Binder substitutions against an HTH arsR-type domain-containing protein

The target was an HTH arsR-type domain-containing protein from Pseudomonadota.

Target sequence: MRADTAAAGFAAMGSEARLSVLRTLVRAGEEGLIVGHIQARTGIAPSTLNHHLRSLSEAGLIIQERDGRSVINRANYVQLEALAGFILSECCADAESKAVTHG

Starting minibinder sequence: GLSEKEREEVLEILLERLENYEGGEDHIFDFFKEQLEELLPDDEDAYYDFYFLFAMAAEKPEEFDFSKIADLIREAYDKFYNQ

All structures and binding effects described here were predicted by computer, and none was measured in a laboratory.

1. The first design carried D45E/F52L, both in the binder's third helix. Asp45 had formed a salt bridge with target Arg54, while Phe52 had rested against target Val35, Pro46 and Asn50. The pair came out far behind the start in the prediction. No reliable bound arrangement emerged. Leucine may have covered too little of the ring's footprint, but its effect could not be separated from that of lengthening the acid.

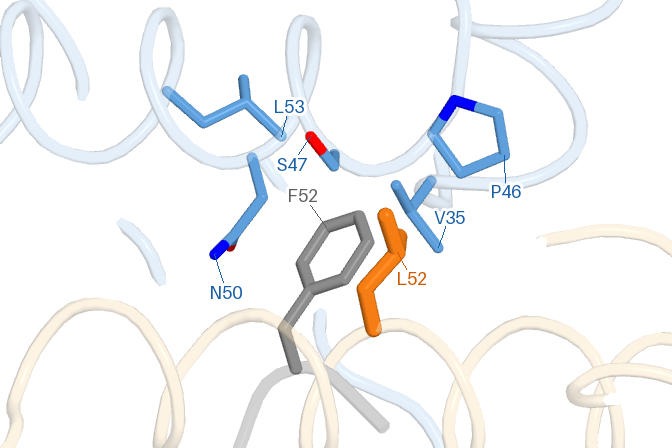
F52L near target Val35, Pro46 and Asn50, with the old side chain in gray, the new one in orange and target residues in blue. The close-ups each come from a single predicted structure, whose polar contacts are dashed; the text follows the consensus of the predictions, so the two can differ.

2. F52S, alone on the starting design, replaced the same ring over target Val35, Pro46 and Asn50. It was predicted to weaken binding greatly, and the binder could not be placed with confidence. Small, polar serine probably left bare the largely nonpolar patch that phenylalanine had buried.

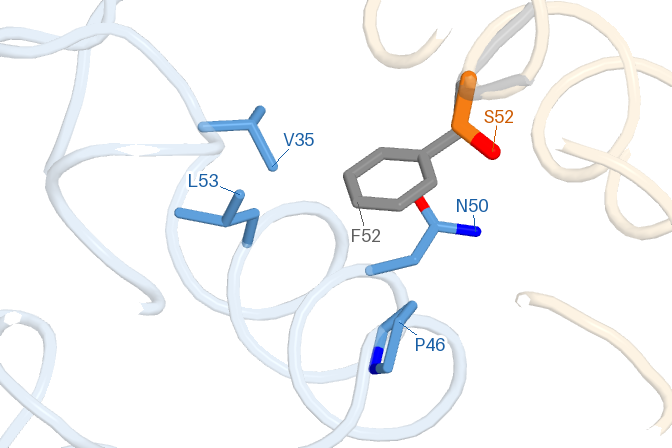
F52S laid onto the earlier design's pose, with target Val35, Pro46, Asn50 and Leu53.

3. A58M/F80Y changed the binder's third and fourth helices. Ala58 had touched target Arg69, and Phe80 had lain against target Pro46, Ser47 and Asn50. This design came out ahead in the prediction and became the working design. Met58 kept the Arg69 contact and added a backbone hydrogen bond to it, while Tyr80 retained only Pro46. Binder Phe29, Met56 and Tyr81 also picked up target Arg69, Val35 and Ser47, respectively. Fuller packing along the arginine may have helped, though neither substitution was tested alone.

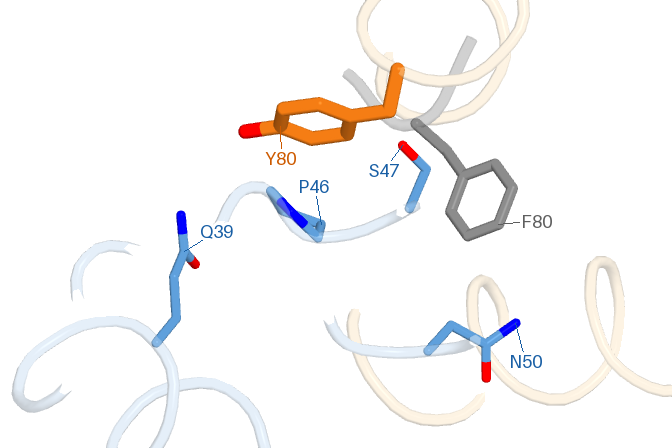
F80Y beside target Gln39, Pro46, Ser47 and Asn50.

4. Y48T/Y80W exchanged the binder tyrosines that had leaned on target Arg54 and Pro46, respectively. The prediction put it far behind the working design, with no dependable complex to inspect. Threonine may have been too short to lie along the arginine, or tryptophan too bulky for its site, but the pairing left the cause open.

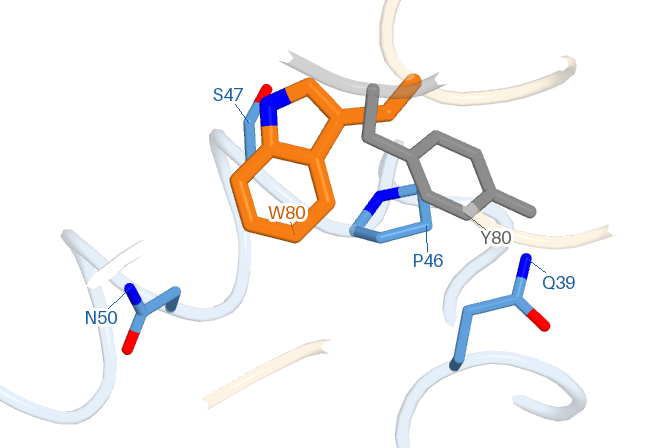
Y80W with target Gln39, Pro46, Ser47 and Asn50.

5. E59L altered the binder's third helix where Glu59 had nestled against target Ile34 and Val35 and hydrogen-bonded to the backbone of Val35 and Gly36. The substitution was predicted to weaken binding sharply, and the binder's position became uncertain. Backbone NH groups at the start of a helix are natural partners for a carboxylate. Leucine cannot accept their hydrogen bonds, which likely outweighed any fit to the nonpolar neighbors.

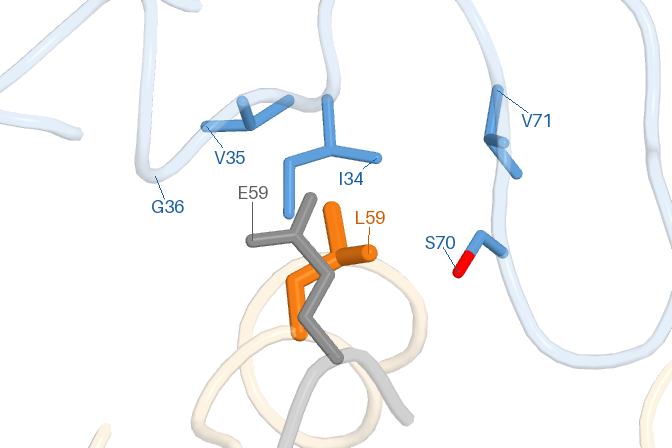
E59L laid onto the earlier design's pose, near target Ile34, Val35 and Gly36.

6. A55I enlarged a residue in the binder's third helix that had touched target Val71. It came out far ahead in the prediction and was carried forward. Ile55 met the same valine, presumably filling the space beside it and burying more nonpolar surface than alanine's methyl group could. Elsewhere, binder Tyr80 gained packing with target Ser47 and Asn50 and a hydrogen bond to Asn50, while binder Met56 and Tyr81 let go of target Val35 and Ser47, respectively.

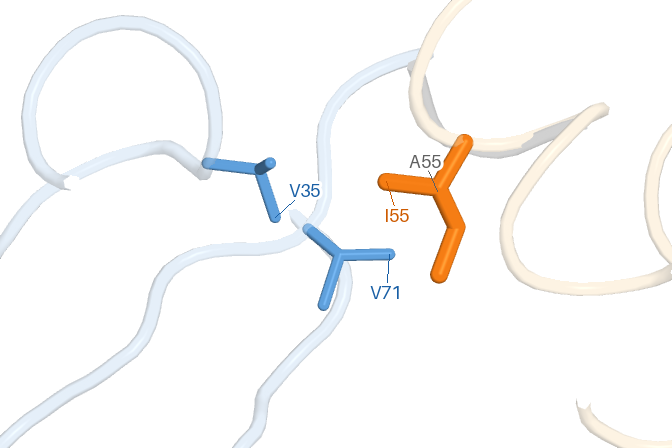
A55I next to target Val35 and Val71.

7. P61A replaced a binder loop proline that had shared a backbone hydrogen bond with target Arg69. This was predicted to weaken binding and was not kept. Ala61 preserved the bond, but nearby binder Glu62 lost its backbone hydrogen bond to that arginine and Phe64 lost its packing there, among other shifts. Proline restricts the backbone, so it may have held the loop in a shape that suited its neighbors.

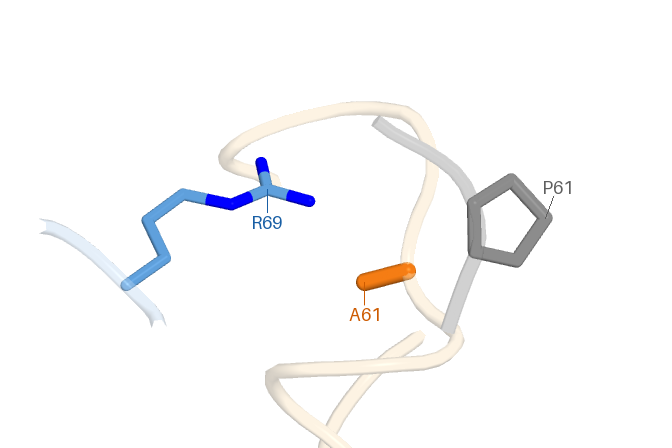
P61A and target Arg69, with the old binder laid onto the new pose.

8. K79E reversed a charge in the binder's fourth helix, where Lys79 had only grazed target Pro46. The design came out about level in the prediction, and the working design kept lysine. Glu79 did settle against the proline, but neither side chain formed a salt bridge with the target, which may explain why the charge mattered little.

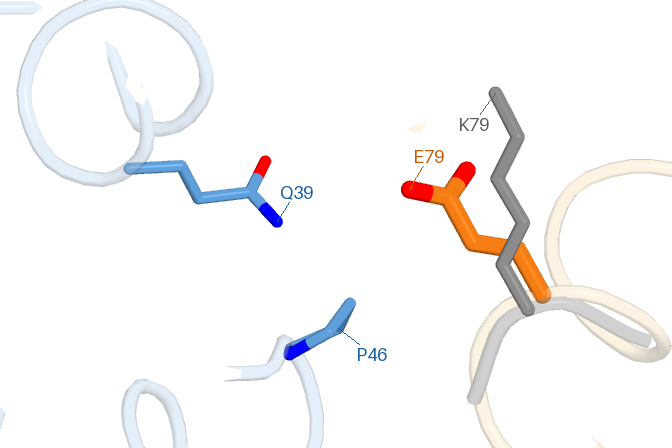
K79E near target Gln39 and Pro46.

9. Y80T replaced the binder tyrosine that had covered target Pro46, Ser47 and Asn50 and hydrogen-bonded to Asn50. It fell far behind in the prediction. Thr80 merely brushed Pro46 and Ser47, and binder Glu44 ended up near the like charge of target Glu58. Although threonine also has a hydroxyl, it apparently lacked the reach and broad face of an aromatic ring.

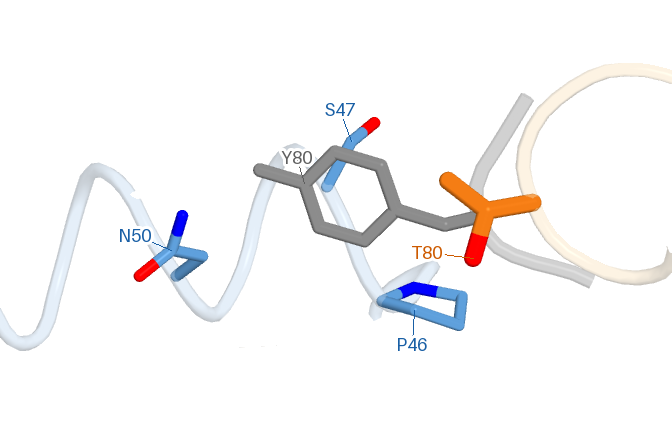
Y80T with target Pro46, Ser47 and Asn50.

10. E25D shortened an acid in the binder's second helix that had lain against target Arg69 and formed a salt bridge with it. The change was predicted to weaken binding severely, and no trustworthy placement of the binder was found. Since the charge was unchanged, glutamate's extra methylene was probably needed to bring the carboxylate to the arginine at a suitable distance and angle.

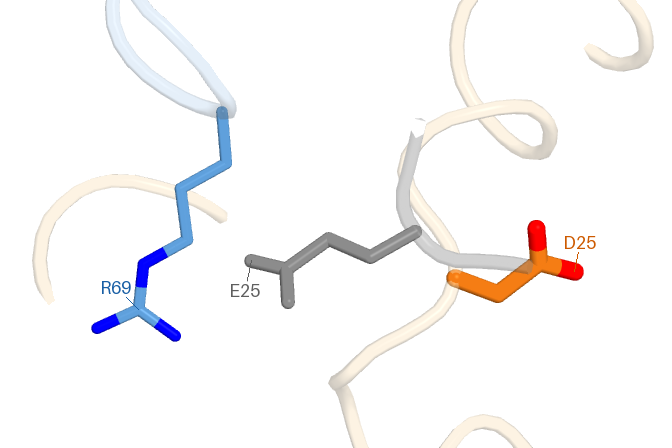
E25D beside target Arg69.

11. D30W put a large aromatic side chain into the binder's second helix, where Asp30 had made only glancing contact with target Arg66. The design came out far behind in the prediction and gave no convincing complex. So faint a contact did not explain the loss. Tryptophan may have crowded the target, or the acid may have offered useful longer-range attraction.

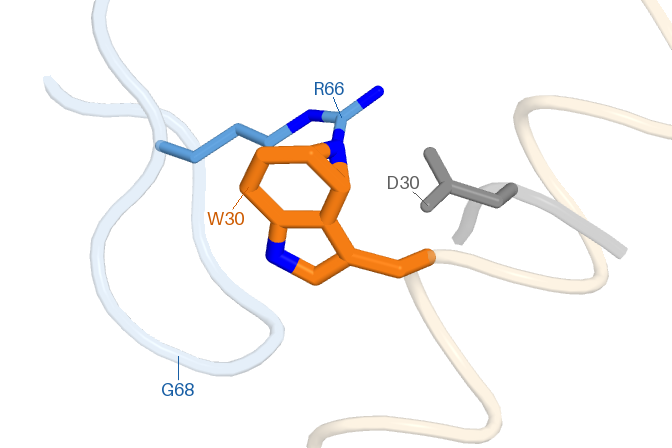
D30W near target Arg66 and Gly68.

12. F66I changed a residue in the binder's fourth helix that had no consistent contact with the target. It was predicted to strengthen binding and joined the working design. Ile66 had no lasting contact either, but binder Glu25 gained a backbone hydrogen bond to target Arg66, and binder Phe52 reached target Leu49. The benefit was presumably indirect, perhaps through a small adjustment in how the binder's helices fitted together.

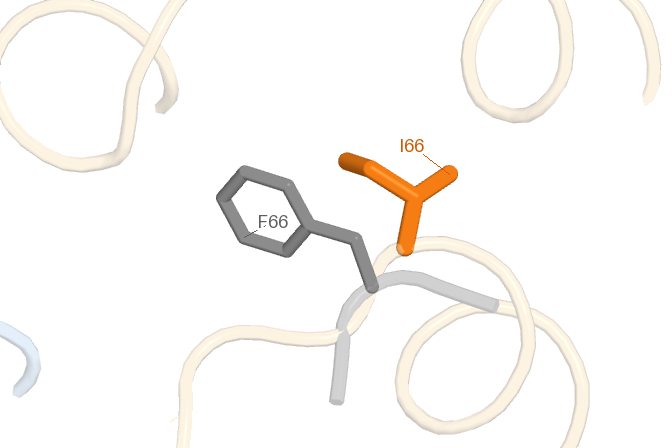
F66I in the binder, with no target residue close enough to be drawn.

13. E59D shortened the binder acid that had touched target Ile34 and Val35 and bonded to the backbone of Val35 and Gly36. It came out behind the working design in the prediction. Asp59 kept those hydrogen bonds and the Ile34 contact but stopped packing against Val35, which binder Ile55 now touched. Losses elsewhere included binder Asp49's hydrogen bond to target Asn50 and binder Phe52's contact with target Leu49. Reaching the same backbone with a shorter side chain may have pulled the interface out of register.

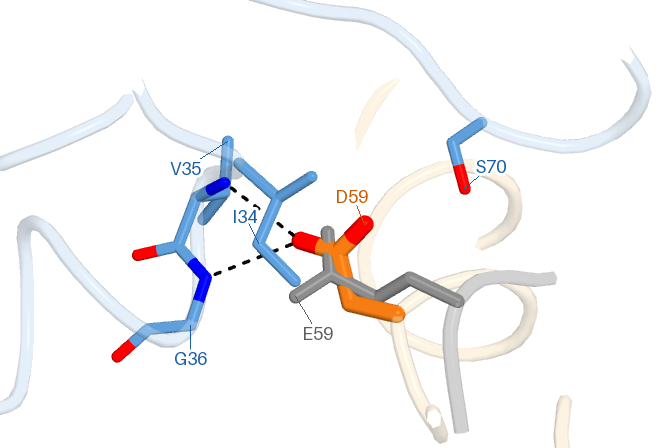
E59D with target Ile34, Val35, Gly36 and Ser70.

14. F52M put a flexible chain in place of the binder ring that had spanned target Val35, Pro46, Leu49 and Asn50. This was predicted to weaken binding, so phenylalanine stayed. Met52 held on to Val35 and Asn50 only, and target Arg69 lost its salt bridge with binder Glu25 and its backbone hydrogen bond with binder Glu62. Methionine seemed to supply some of the nonpolar bulk that serine had lacked, but not the breadth of the ring.

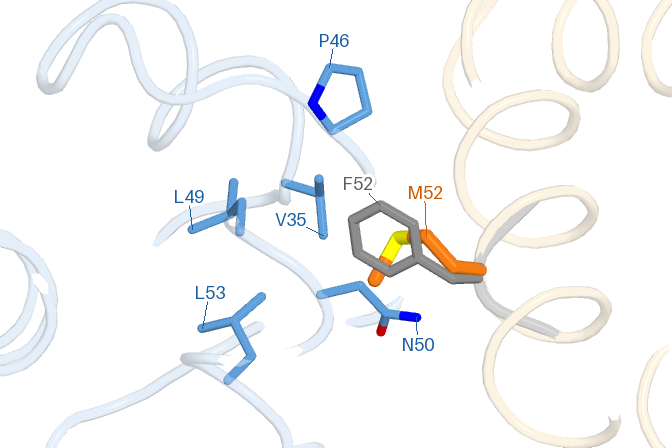
F52M among target Val35, Pro46, Leu49, Asn50 and Leu53.

15. P61Y/Y80R replaced binder Pro61, which had a backbone hydrogen bond to target Arg69, and binder Tyr80, which had engaged target Pro46, Ser47 and Asn50. The prediction placed it far behind. Tyr61 kept the bond and added packing against Arg69, yet that arginine lost its salt bridge with binder Glu25 and its contacts with binder Glu62 and Phe64. Arg80 rested only on target Ser47. Both substitutions plausibly contributed, given the earlier losses on removing the proline or the ring.

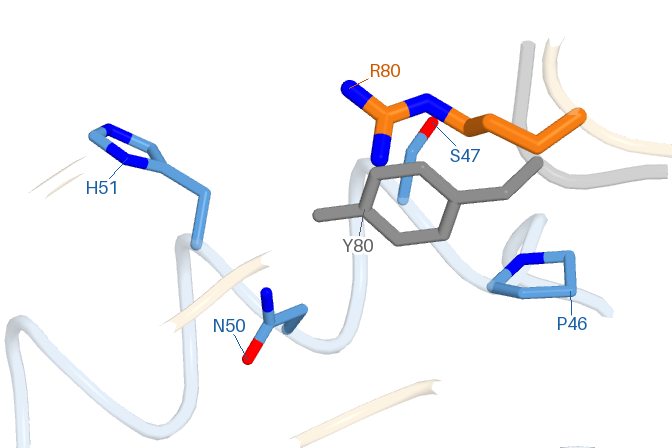
Y80R near target Pro46, Ser47, Asn50 and His51.

16. D45A/Y80T changed binder Asp45, a salt-bridge partner of target Arg54, along with the tyrosine over target Pro46, Ser47 and Asn50. The combination was predicted to weaken binding greatly. Ala45 scarcely reached Arg54, although binder Asp49 took up a salt bridge there, and Thr80 sat against Ser47 alone. Binder Tyr48, Phe52 and Glu62 also lost contacts. Because Y80T had already been very costly by itself, this design said little about the need for Asp45.

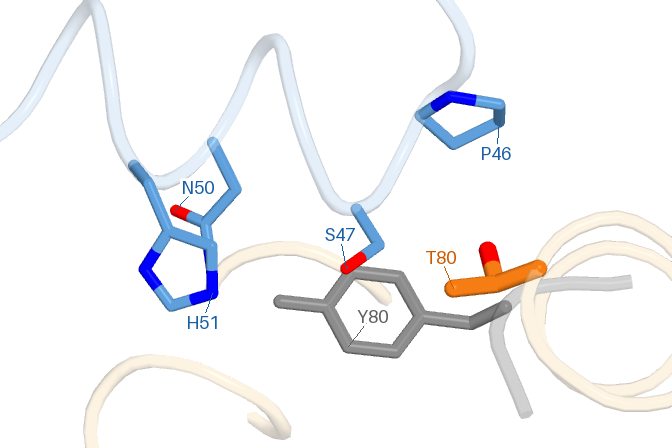
Y80T beside target Pro46, Ser47, Asn50 and His51.

The best design overall was design 12, which carried A55I/A58M/F66I/F80Y. It came out far ahead of the start in the prediction, and its interface was modelled with confidence.

Final sequence: GLSEKEREEVLEILLERLENYEGGEDHIFDFFKEQLEELLPDDEDAYYDFYFLFIMAMEKPEEFDISKIADLIREAYDKYYNQ

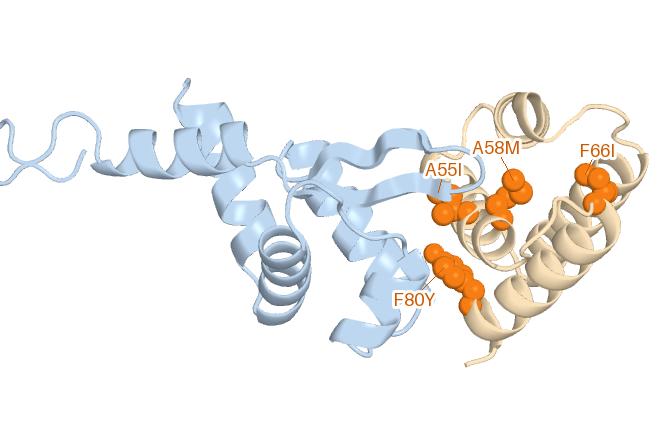
The whole final complex, with the target in pale blue, the binder in pale orange and side chains that differ from the start as orange spheres.

For this target, the predictions favored a well-filled nonpolar center. On the binder, that meant phenylalanine at 52 over target Val35, Pro46, Leu49 and Asn50, isoleucine at 55 against target Val71, and an aromatic ring at 80 across target Pro46, Ser47 and Asn50. Tyrosine at 80 also offered a hydrogen bond, though its advantage over phenylalanine was never separated from that of binder Met58. Away from the contact surface, isoleucine was preferred to phenylalanine at binder position 66.

Around that center, the predictions favored acids with enough reach: glutamate at binder position 59 for the backbone of target Val35 and Gly36, and at 25 for target Arg69. That arginine was also surrounded by binder Phe29, Met58 and the loop containing Pro61. Target Arg54 was met by binder Glu44, Asp45 and Tyr48, whose individual importance remained unresolved.

The changes to avoid, by these predictions, were removing the ring at binder position 52 or 80, shortening Glu25 or Glu59, making position 59 nonpolar, replacing Pro61 and putting tryptophan at 30. Even substitutions that preserved charge or nonpolar character came out behind, so side-chain length and shape appeared to matter alongside chemical class.